The target was ribosomal protein L14E from Catonella.

Target sequence: MELKSGMLAISKAGHDKGELYVISSVEGKFAFLINGKKYTKLHSKKKNLLHIQPIHIDYKDVIKNAGKQFKRENFNNEDVAFAIKLYKREMVADTGKETNV

Starting minibinder sequence: MKYTLTIDIEKEDDYLMIEIYVYDEEGEEVVEVQFLFEDDKEIAKYKIIPDGDYTEELVENLVKIAKEIGEEYGYNYKIEKE

In silico complex, binder last:
Amino acid sequence: MELKSGMLAISKAGHDKGELYVISSVEGKFAFLINGKKYTKLHSKKKNLLHIQPIHIDYKDVIKNAGKQFKRENFNNEDVAFAIKLYKREMVADTGKETNV
Amino acid sequence: MKYTLTIDIEKEDDYLMIEIYVYDEEGEEVVEVQFLFEDDKEIAKYKIIPDGDYTEELVENLVKIAKEIGEEYGYNYKIEKE
């Protein structure tokens, strides 16, 4: 599956190793990364494709899989930040929330 | 005002990337700047990623720092905003 706008990615190297992003665009050997917080479409972070690990899931599907309705084709910073937050919860293996309530 | 800088240098076979993170006296980040020097180009480009308030004077000083570092790596380039 080719790298596409909207996919999640994790930094593999550098100051931000381990940080989670959404791919806003790809140009040559670089991806332009956003997270809906510090990094936005207007002020994206440029990283070498070799320094990211793509996660072949679109951020919109992360939101849909969490049972949230998603009506629009365009994403905004709040959607990106929300998708990252939701995905991080899955990475931590949030099994504790089912045991008591 | 005093600033603290963190400078990350990424040298690859065909480019030099310099990332400068700028923090205020309270330790809060105010700006990040990425400088890119590509072997197949003659002009380096930079992009500003704001996280707080910063001045043009600060950016001018960061460009001077990046130019000095670039020269140490063999890049004698003019630096322009992307």

All structures and effects on binding described here came from computational prediction, not from laboratory measurement.

The first candidate, with proline in place of the binder's Glu42, was a likely improvement and became the parent for subsequent mutations. Neither residue kept a steady contact with the target. Proline may have stiffened this binder loop, but the contacts did not explain the gain.

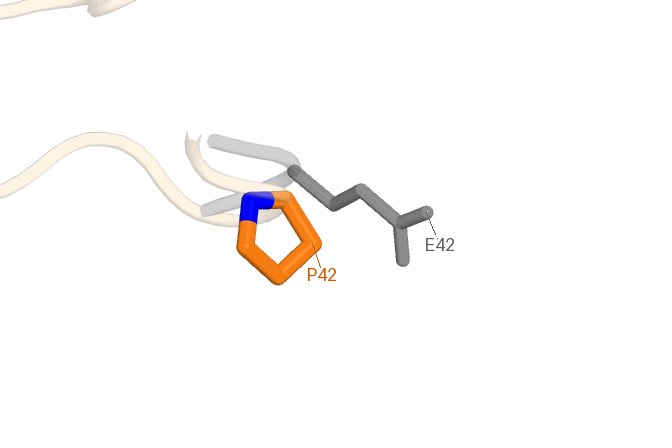
Proline in place of Glu42, with the old side chain gray and the new one orange; target residues, blue in the close-ups, are too distant to appear here. Dashes in these pictures mark polar contacts in a single prediction; some don't hold up in repeat predictions, and the text doesn't count them.

When tyrosine in place of Glu10 was modeled, the complex was destabilized, and the parent was retained. From the binder's first strand, glutamate had rested against the target's His51 and hydrogen-bonded to it. Tyrosine lay against the target's Ala13, Gly14 and His51 without that bond, suggesting that broader contact was a poor substitute for the polar pairing.

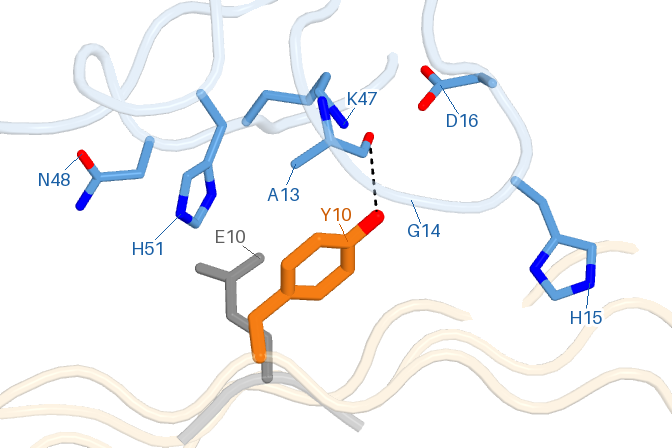
Tyrosine in place of Glu10, near target residues including Ala13, Gly14 and His51.

For isoleucine in place of Lys47 with leucine in place of Asp51, the prediction was much worse binding. On the fourth strand, lysine had hydrogen-bonded to the backbone of the target's Ser44, which isoleucine, lacking a side-chain donor, only grazed. Leucine preserved the loop's contact with the target's Lys38, but the binder's Glu32 and Ile49 no longer packed there. Either mutation could have been responsible.

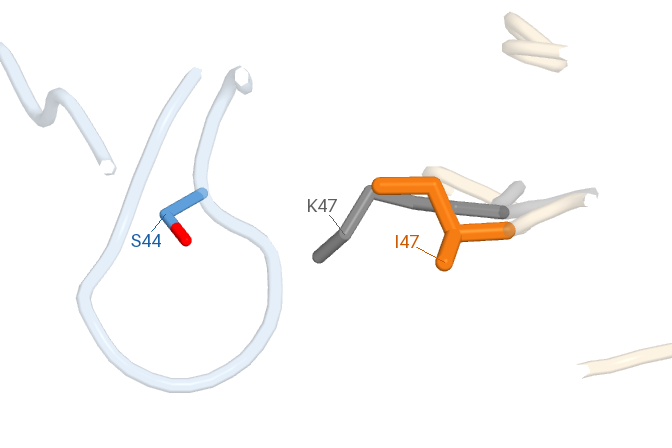
Isoleucine in place of Lys47, beside the target's Ser44.

Glutamine in place of Glu12, combined with alanine in place of Tyr21, was likely a major setback. No reliable placement on the target emerged. Glu12 had hydrogen-bonded to the target's His51 in the starting design, while Tyr21, on the second strand, lay against the target's His15 and hydrogen-bonded to its Lys45. Removing the ring and hydroxyl was a plausible cause, though it was not tested alone.

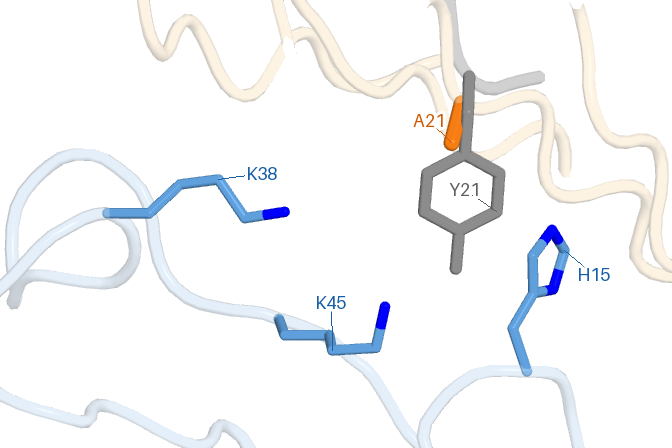
Alanine in place of Tyr21, with the target's His15, Lys38 and Lys45.

Modeling valine in place of Glu32 greatly destabilized the complex and left the binder's position uncertain. This third-strand glutamate had formed salt bridges with the target's Lys38 and Lys45, hydrogen-bonded to its Tyr39, and nestled against Lys38 and Tyr39. Valine could neither balance the charges nor accept the hydrogen bond, so this single mutation pointed to Glu32 as an anchor.

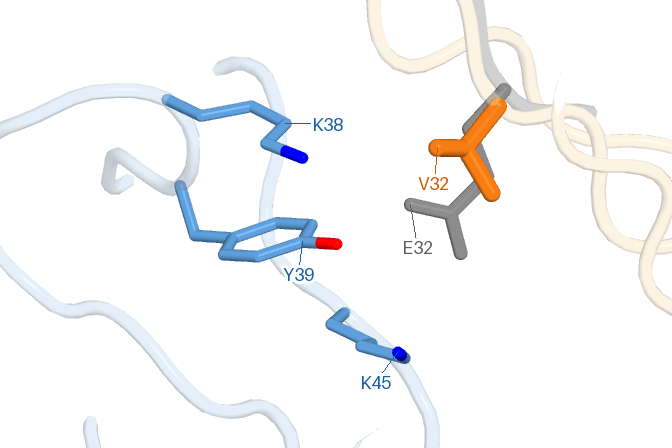
Valine in place of Glu32, with the target's Lys38, Tyr39 and Lys45.

With lysine in place of Glu32 and leucine in place of Pro50, the forecast was far weaker binding. Again no dependable arrangement was found. Lysine would have brought positive charge to the target's Lys38 and Lys45, consistent with a need for an acid here. Pro50 had rested on the target's His43, but the effect of replacing it could not be separated.

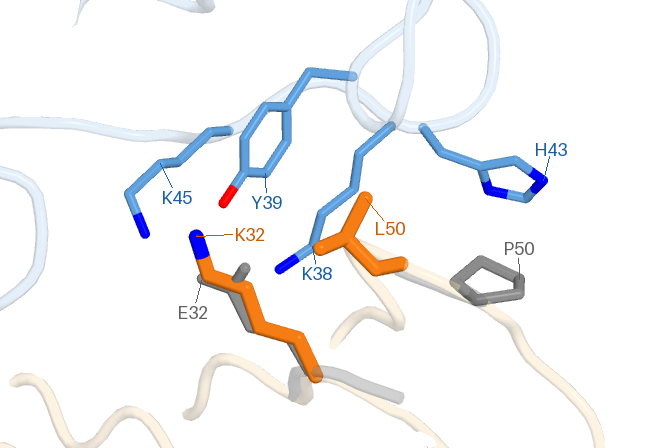
Lysine in place of Glu32 and leucine in place of Pro50, overlaid on the parent's pose near the target's Lys38, Tyr39, His43 and Lys45.

Threonine in place of Ile49 was probably a large step backward. The fourth-strand isoleucine had fitted against the target's Lys38, Tyr39 and Lys45. Threonine reached His43 instead of Lys45, and the binder's Gln34 stopped packing against the target's Lys46. An aromatic ring and the hydrocarbon stems of lysines make a partly nonpolar surface, which apparently suited the larger, hydrophobic side chain.

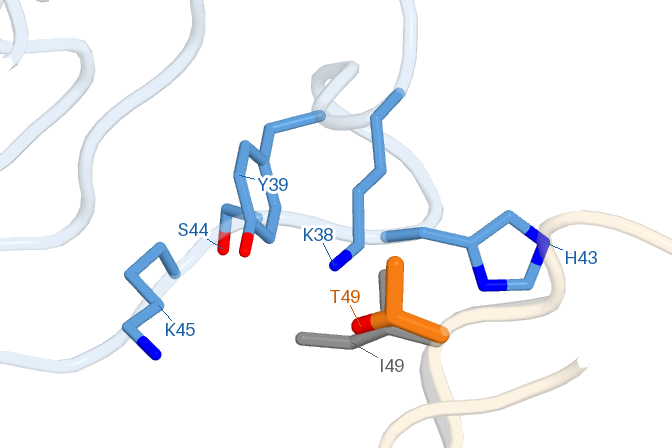
Threonine in place of Ile49, among the target's Lys38, Tyr39, His43, Ser44 and Lys45.

When glutamate in place of Gln34 was modeled, the complex became less stable. Both residues hydrogen-bonded from the third strand to the backbone of the target's Lys46, but only glutamine also lay snugly against that residue. No salt bridge appeared in compensation, suggesting that close fit mattered more here than opposite charge.

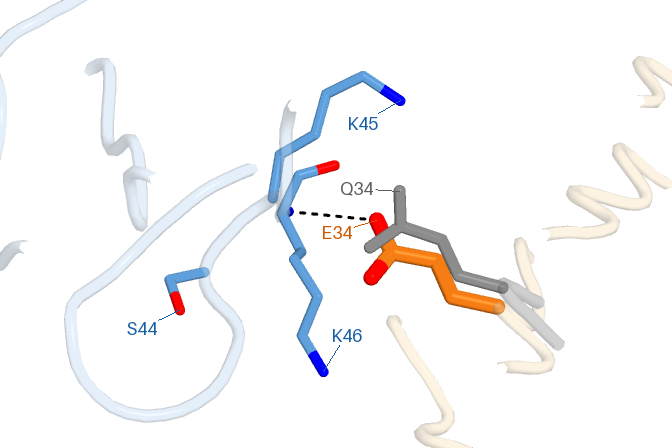
Glutamate in place of Gln34, with the target's Ser44, Lys45 and Lys46.

The outlook for isoleucine in place of Thr6 with glutamate in place of Ile49 was much poorer predicted binding. On the first strand, Ile6 settled against the target's His15, which threonine had only brushed. Glu49, however, kept Lys38 while losing Tyr39 and Lys45 on the target. The binder's Leu36 also left the target's Phe30, and its Glu82 lost a salt bridge to the target's Lys46. The earlier threonine result made position 49 the likelier cause.

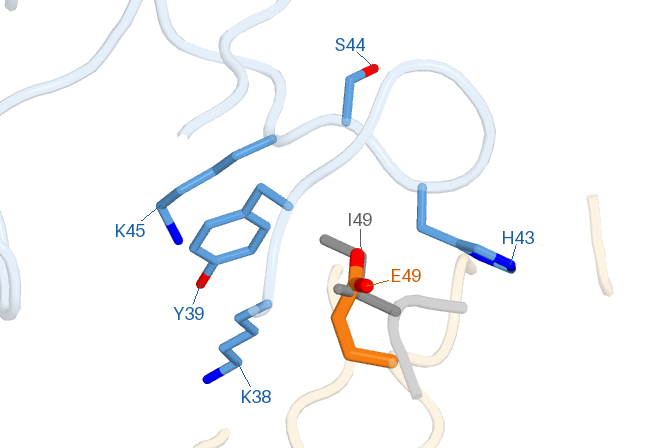
Glutamate in place of Ile49, among the target's Lys38, Tyr39, His43, Ser44 and Lys45.

Histidine in place of Glu12, together with tryptophan in place of Asp14, was likely a severe setback. The candidate could not be placed with confidence. The loop residue Asp14 had formed a salt bridge with the target's Lys29, which tryptophan could not reproduce. Glu12 had now been replaced in two unfavorable pairs, but its own importance remained unresolved.

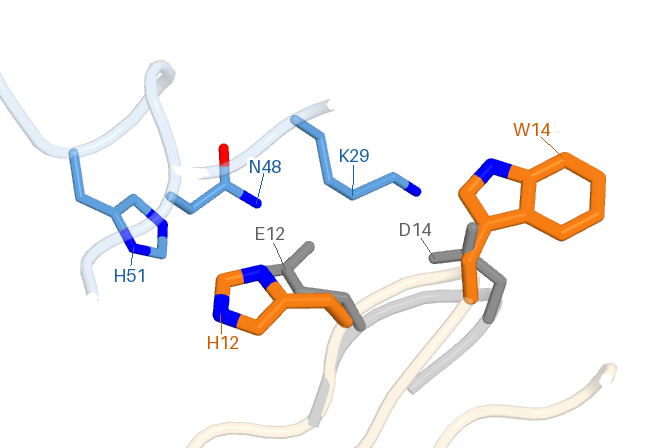
Histidine in place of Glu12 and tryptophan in place of Asp14, overlaid on the parent's pose near the target's Lys29, Asn48 and His51.

Once alanine in place of Met17 and lysine in place of Leu36 were modeled, the complex was strongly destabilized. Its geometry was uncertain. In the starting design, the second-strand methionine had touched the target's Lys46, and the third-strand leucine its Phe30. Shortening one side chain and charging the other plausibly disrupted a shared hydrophobic patch.

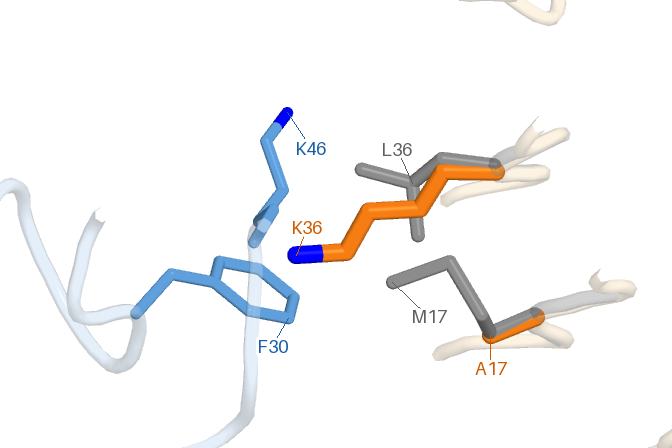
Alanine in place of Met17 and lysine in place of Leu36, overlaid on the parent's pose near the target's Phe30 and Lys46.

For asparagine in place of both Gln34 and Pro50, the expectation was far worse binding. Asn34, one methylene shorter than glutamine, made no steady contact, presumably falling short of the target's Lys46. Asn50 scarcely met the target's His43, where proline had rested. The binder's Leu36 contact and Glu82 salt bridge were also lost, and neither mutation could be singled out.

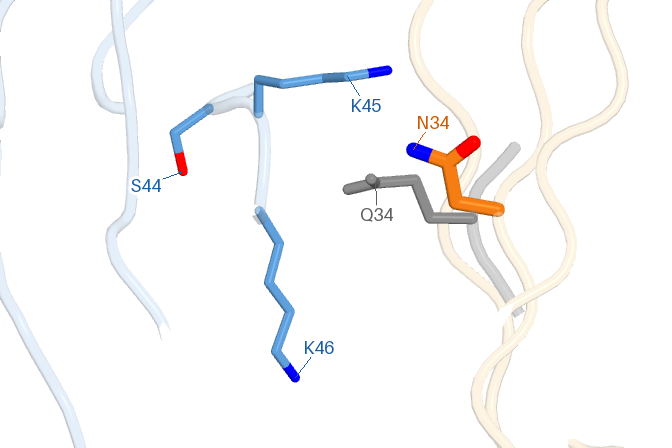
Asparagine in place of Gln34, with the target's Ser44, Lys45 and Lys46.

Methionine in place of Glu10 with aspartate in place of Glu19 was likely a setback. Asp19 preserved the second strand's salt bridge to the target's Lys45. Met10 still touched the target's His51 but, like tyrosine earlier, made no hydrogen bond to it. That shared loss suggested a cause, although the shorter acid at position 19 may have contributed.

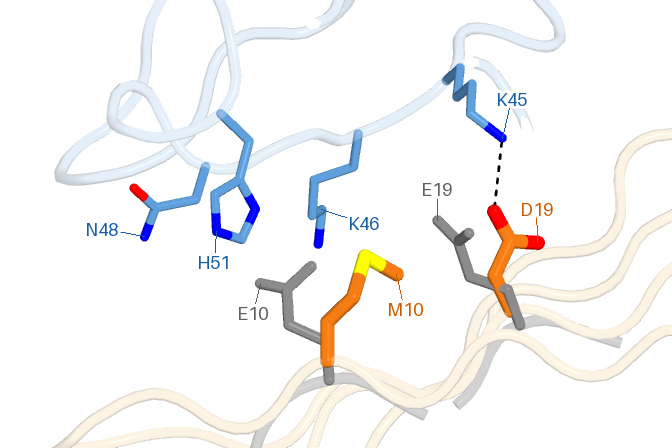
Methionine in place of Glu10 and aspartate in place of Glu19, with the target's Lys45, Lys46, Asn48 and His51.

When arginine in place of both Lys47 and Tyr77 was modeled, the complex was stabilized, and this candidate became the parent. Arg47 kept the hydrogen bond to the backbone of the target's Ser44, added another to that serine, and lay against the target's Phe32 and Lys46. Its broad guanidinium group could plausibly both donate bonds and pack, whereas isoleucine could only pack. Loop position 77 had no steady target contact before or after, though an indirect contribution remained possible.

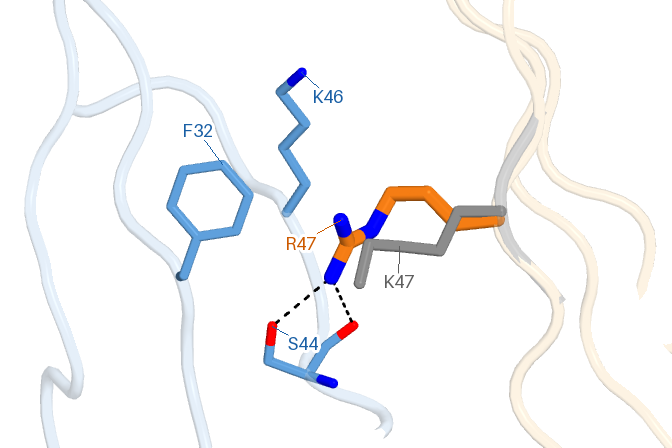
Arginine in place of Lys47, with the target's Phe32, Ser44 and Lys46.

The prediction for glutamine in place of Glu29 with serine in place of Ile48 was much weaker binding. Neutralizing the loop glutamate removed its salt bridge to the target's Lys38, and the binder's Glu32 and Ile49 lost their interactions with that lysine too. Position 48 only skimmed the target's His43 in either form. Lost charge pairing was a reasonable explanation, but serine might also have unsettled the fourth strand.

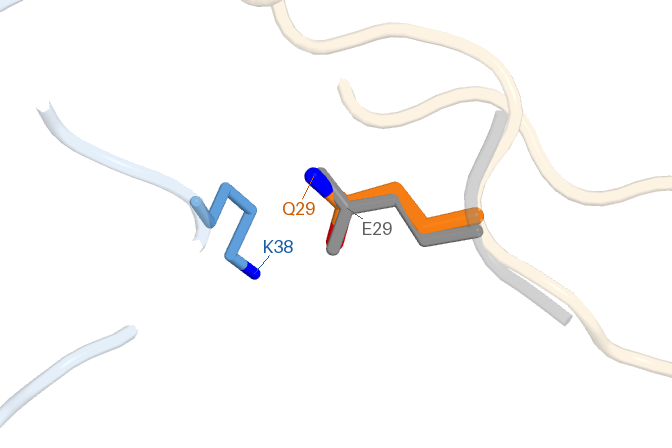
Glutamine in place of Glu29, beside the target's Lys38.

Histidine in place of Asp8 likely made no real difference, and the parent was kept. From the first strand, aspartate had hydrogen-bonded to the backbone of the target's His15. Histidine instead bonded to and leaned against that same residue, apparently an even exchange.

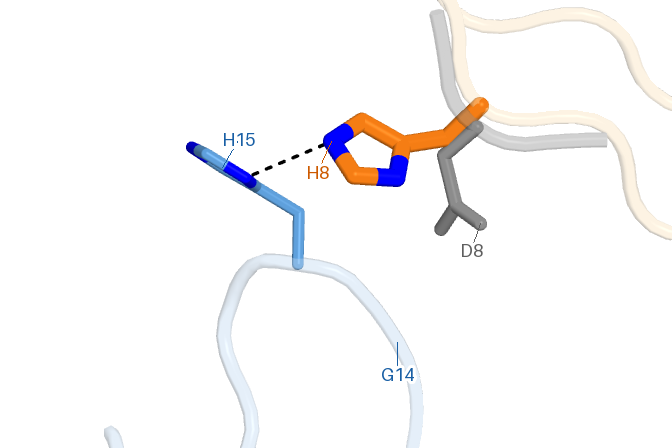
Histidine in place of Asp8, with the target's Gly14 and His15.

Modeling leucine in place of Glu38 with histidine in place of Ile49 markedly destabilized the complex. The binder's third-strand position 38 remained at the fringe of the target's Phe30. His49 touched the target's Lys38, Tyr39 and Ser44 and hydrogen-bonded to its His43 backbone, while the binder's Pro50 and Asp51 lost their contacts. Like threonine and glutamate, histidine was more polar than isoleucine and missed the target's Lys45, which implicated position 49 without isolating it.

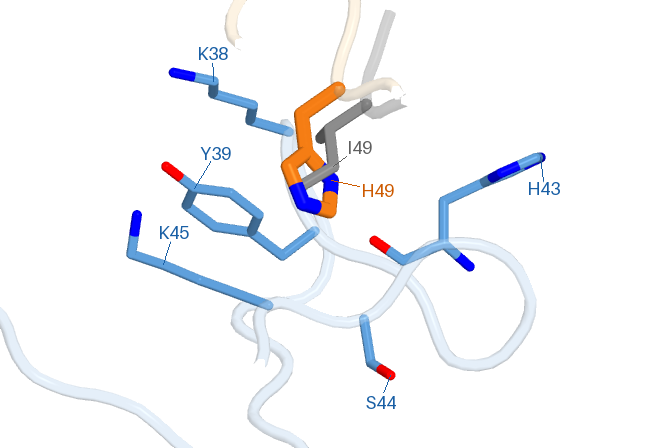
Histidine in place of Ile49, among the target's Lys38, Tyr39, His43, Ser44 and Lys45.

With asparagine in place of Asp8 and isoleucine in place of Tyr21, the expected result was far poorer binding. Asn8 touched the target's His15 but lost the backbone hydrogen bond. Ile21 made only glancing contact with the target's His15 and Lys38 and could not hydrogen-bond to its Lys45. Because position 8 had tolerated histidine and both Tyr21 replacements had accompanied large losses, the tyrosine was the stronger suspect.

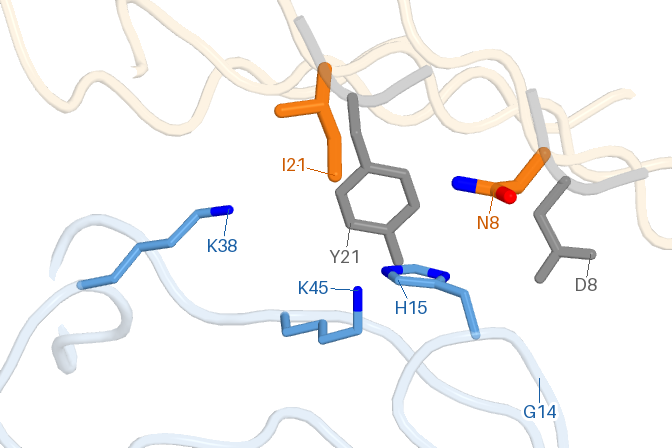
Asparagine in place of Asp8 and isoleucine in place of Tyr21, with the target's Gly14, His15, Lys38 and Lys45.

The best design carried proline in place of Glu42 and arginine in place of Lys47 and Tyr77. It had a confidently modeled interface and was predicted to bind far better than the starting design.

Final sequence: MKYTLTIDIEKEDDYLMIEIYVYDEEGEEVVEVQFLFEDDKPIAKYRIIPDGDYTEELVENLVKIAKEIGEEYGYNRKIEKE

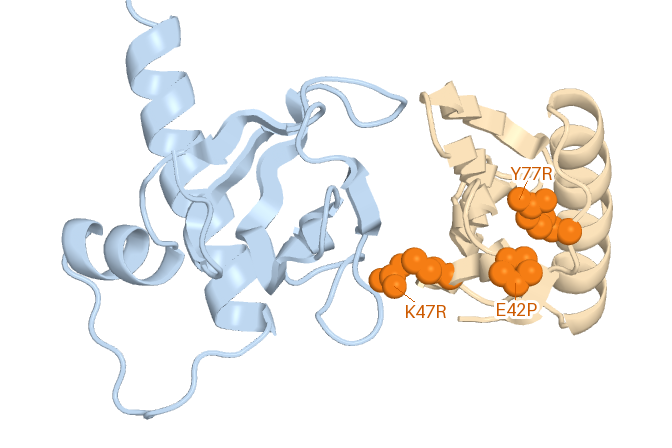
The final complex, with the target pale blue, the binder pale orange and the mutated side chains shown as orange spheres.

Overall, the predictions favored a binder sheet that met the target's lysines with both acids and close packing. The clearest preferences were Glu32, pairing with the target's Lys38 and Lys45, and hydrophobic Ile49, resting against those lysines and Tyr39. Single mutations also supported Glu10 for hydrogen bonding to the target's His51, Gln34 for fitting against its Lys46, and proline in the loop at position 42.

Paired mutations suggested, less firmly, keeping Tyr21 between the target's His15 and Lys45, Arg47 by its Ser44 and Phe32, Leu36 on its Phe30, and Pro50 on its His43. The same held for the binder's acids at positions 14, 19 and 29, facing the target's Lys29, Lys45 and Lys38, respectively. Position 8 accepted aspartate or histidine. The predictions argued against removing the acids around the target's Lys38, putting polar residues at position 49, shortening Gln34, or trading the hydrogen bonds of Glu10 and Tyr21 for packing alone.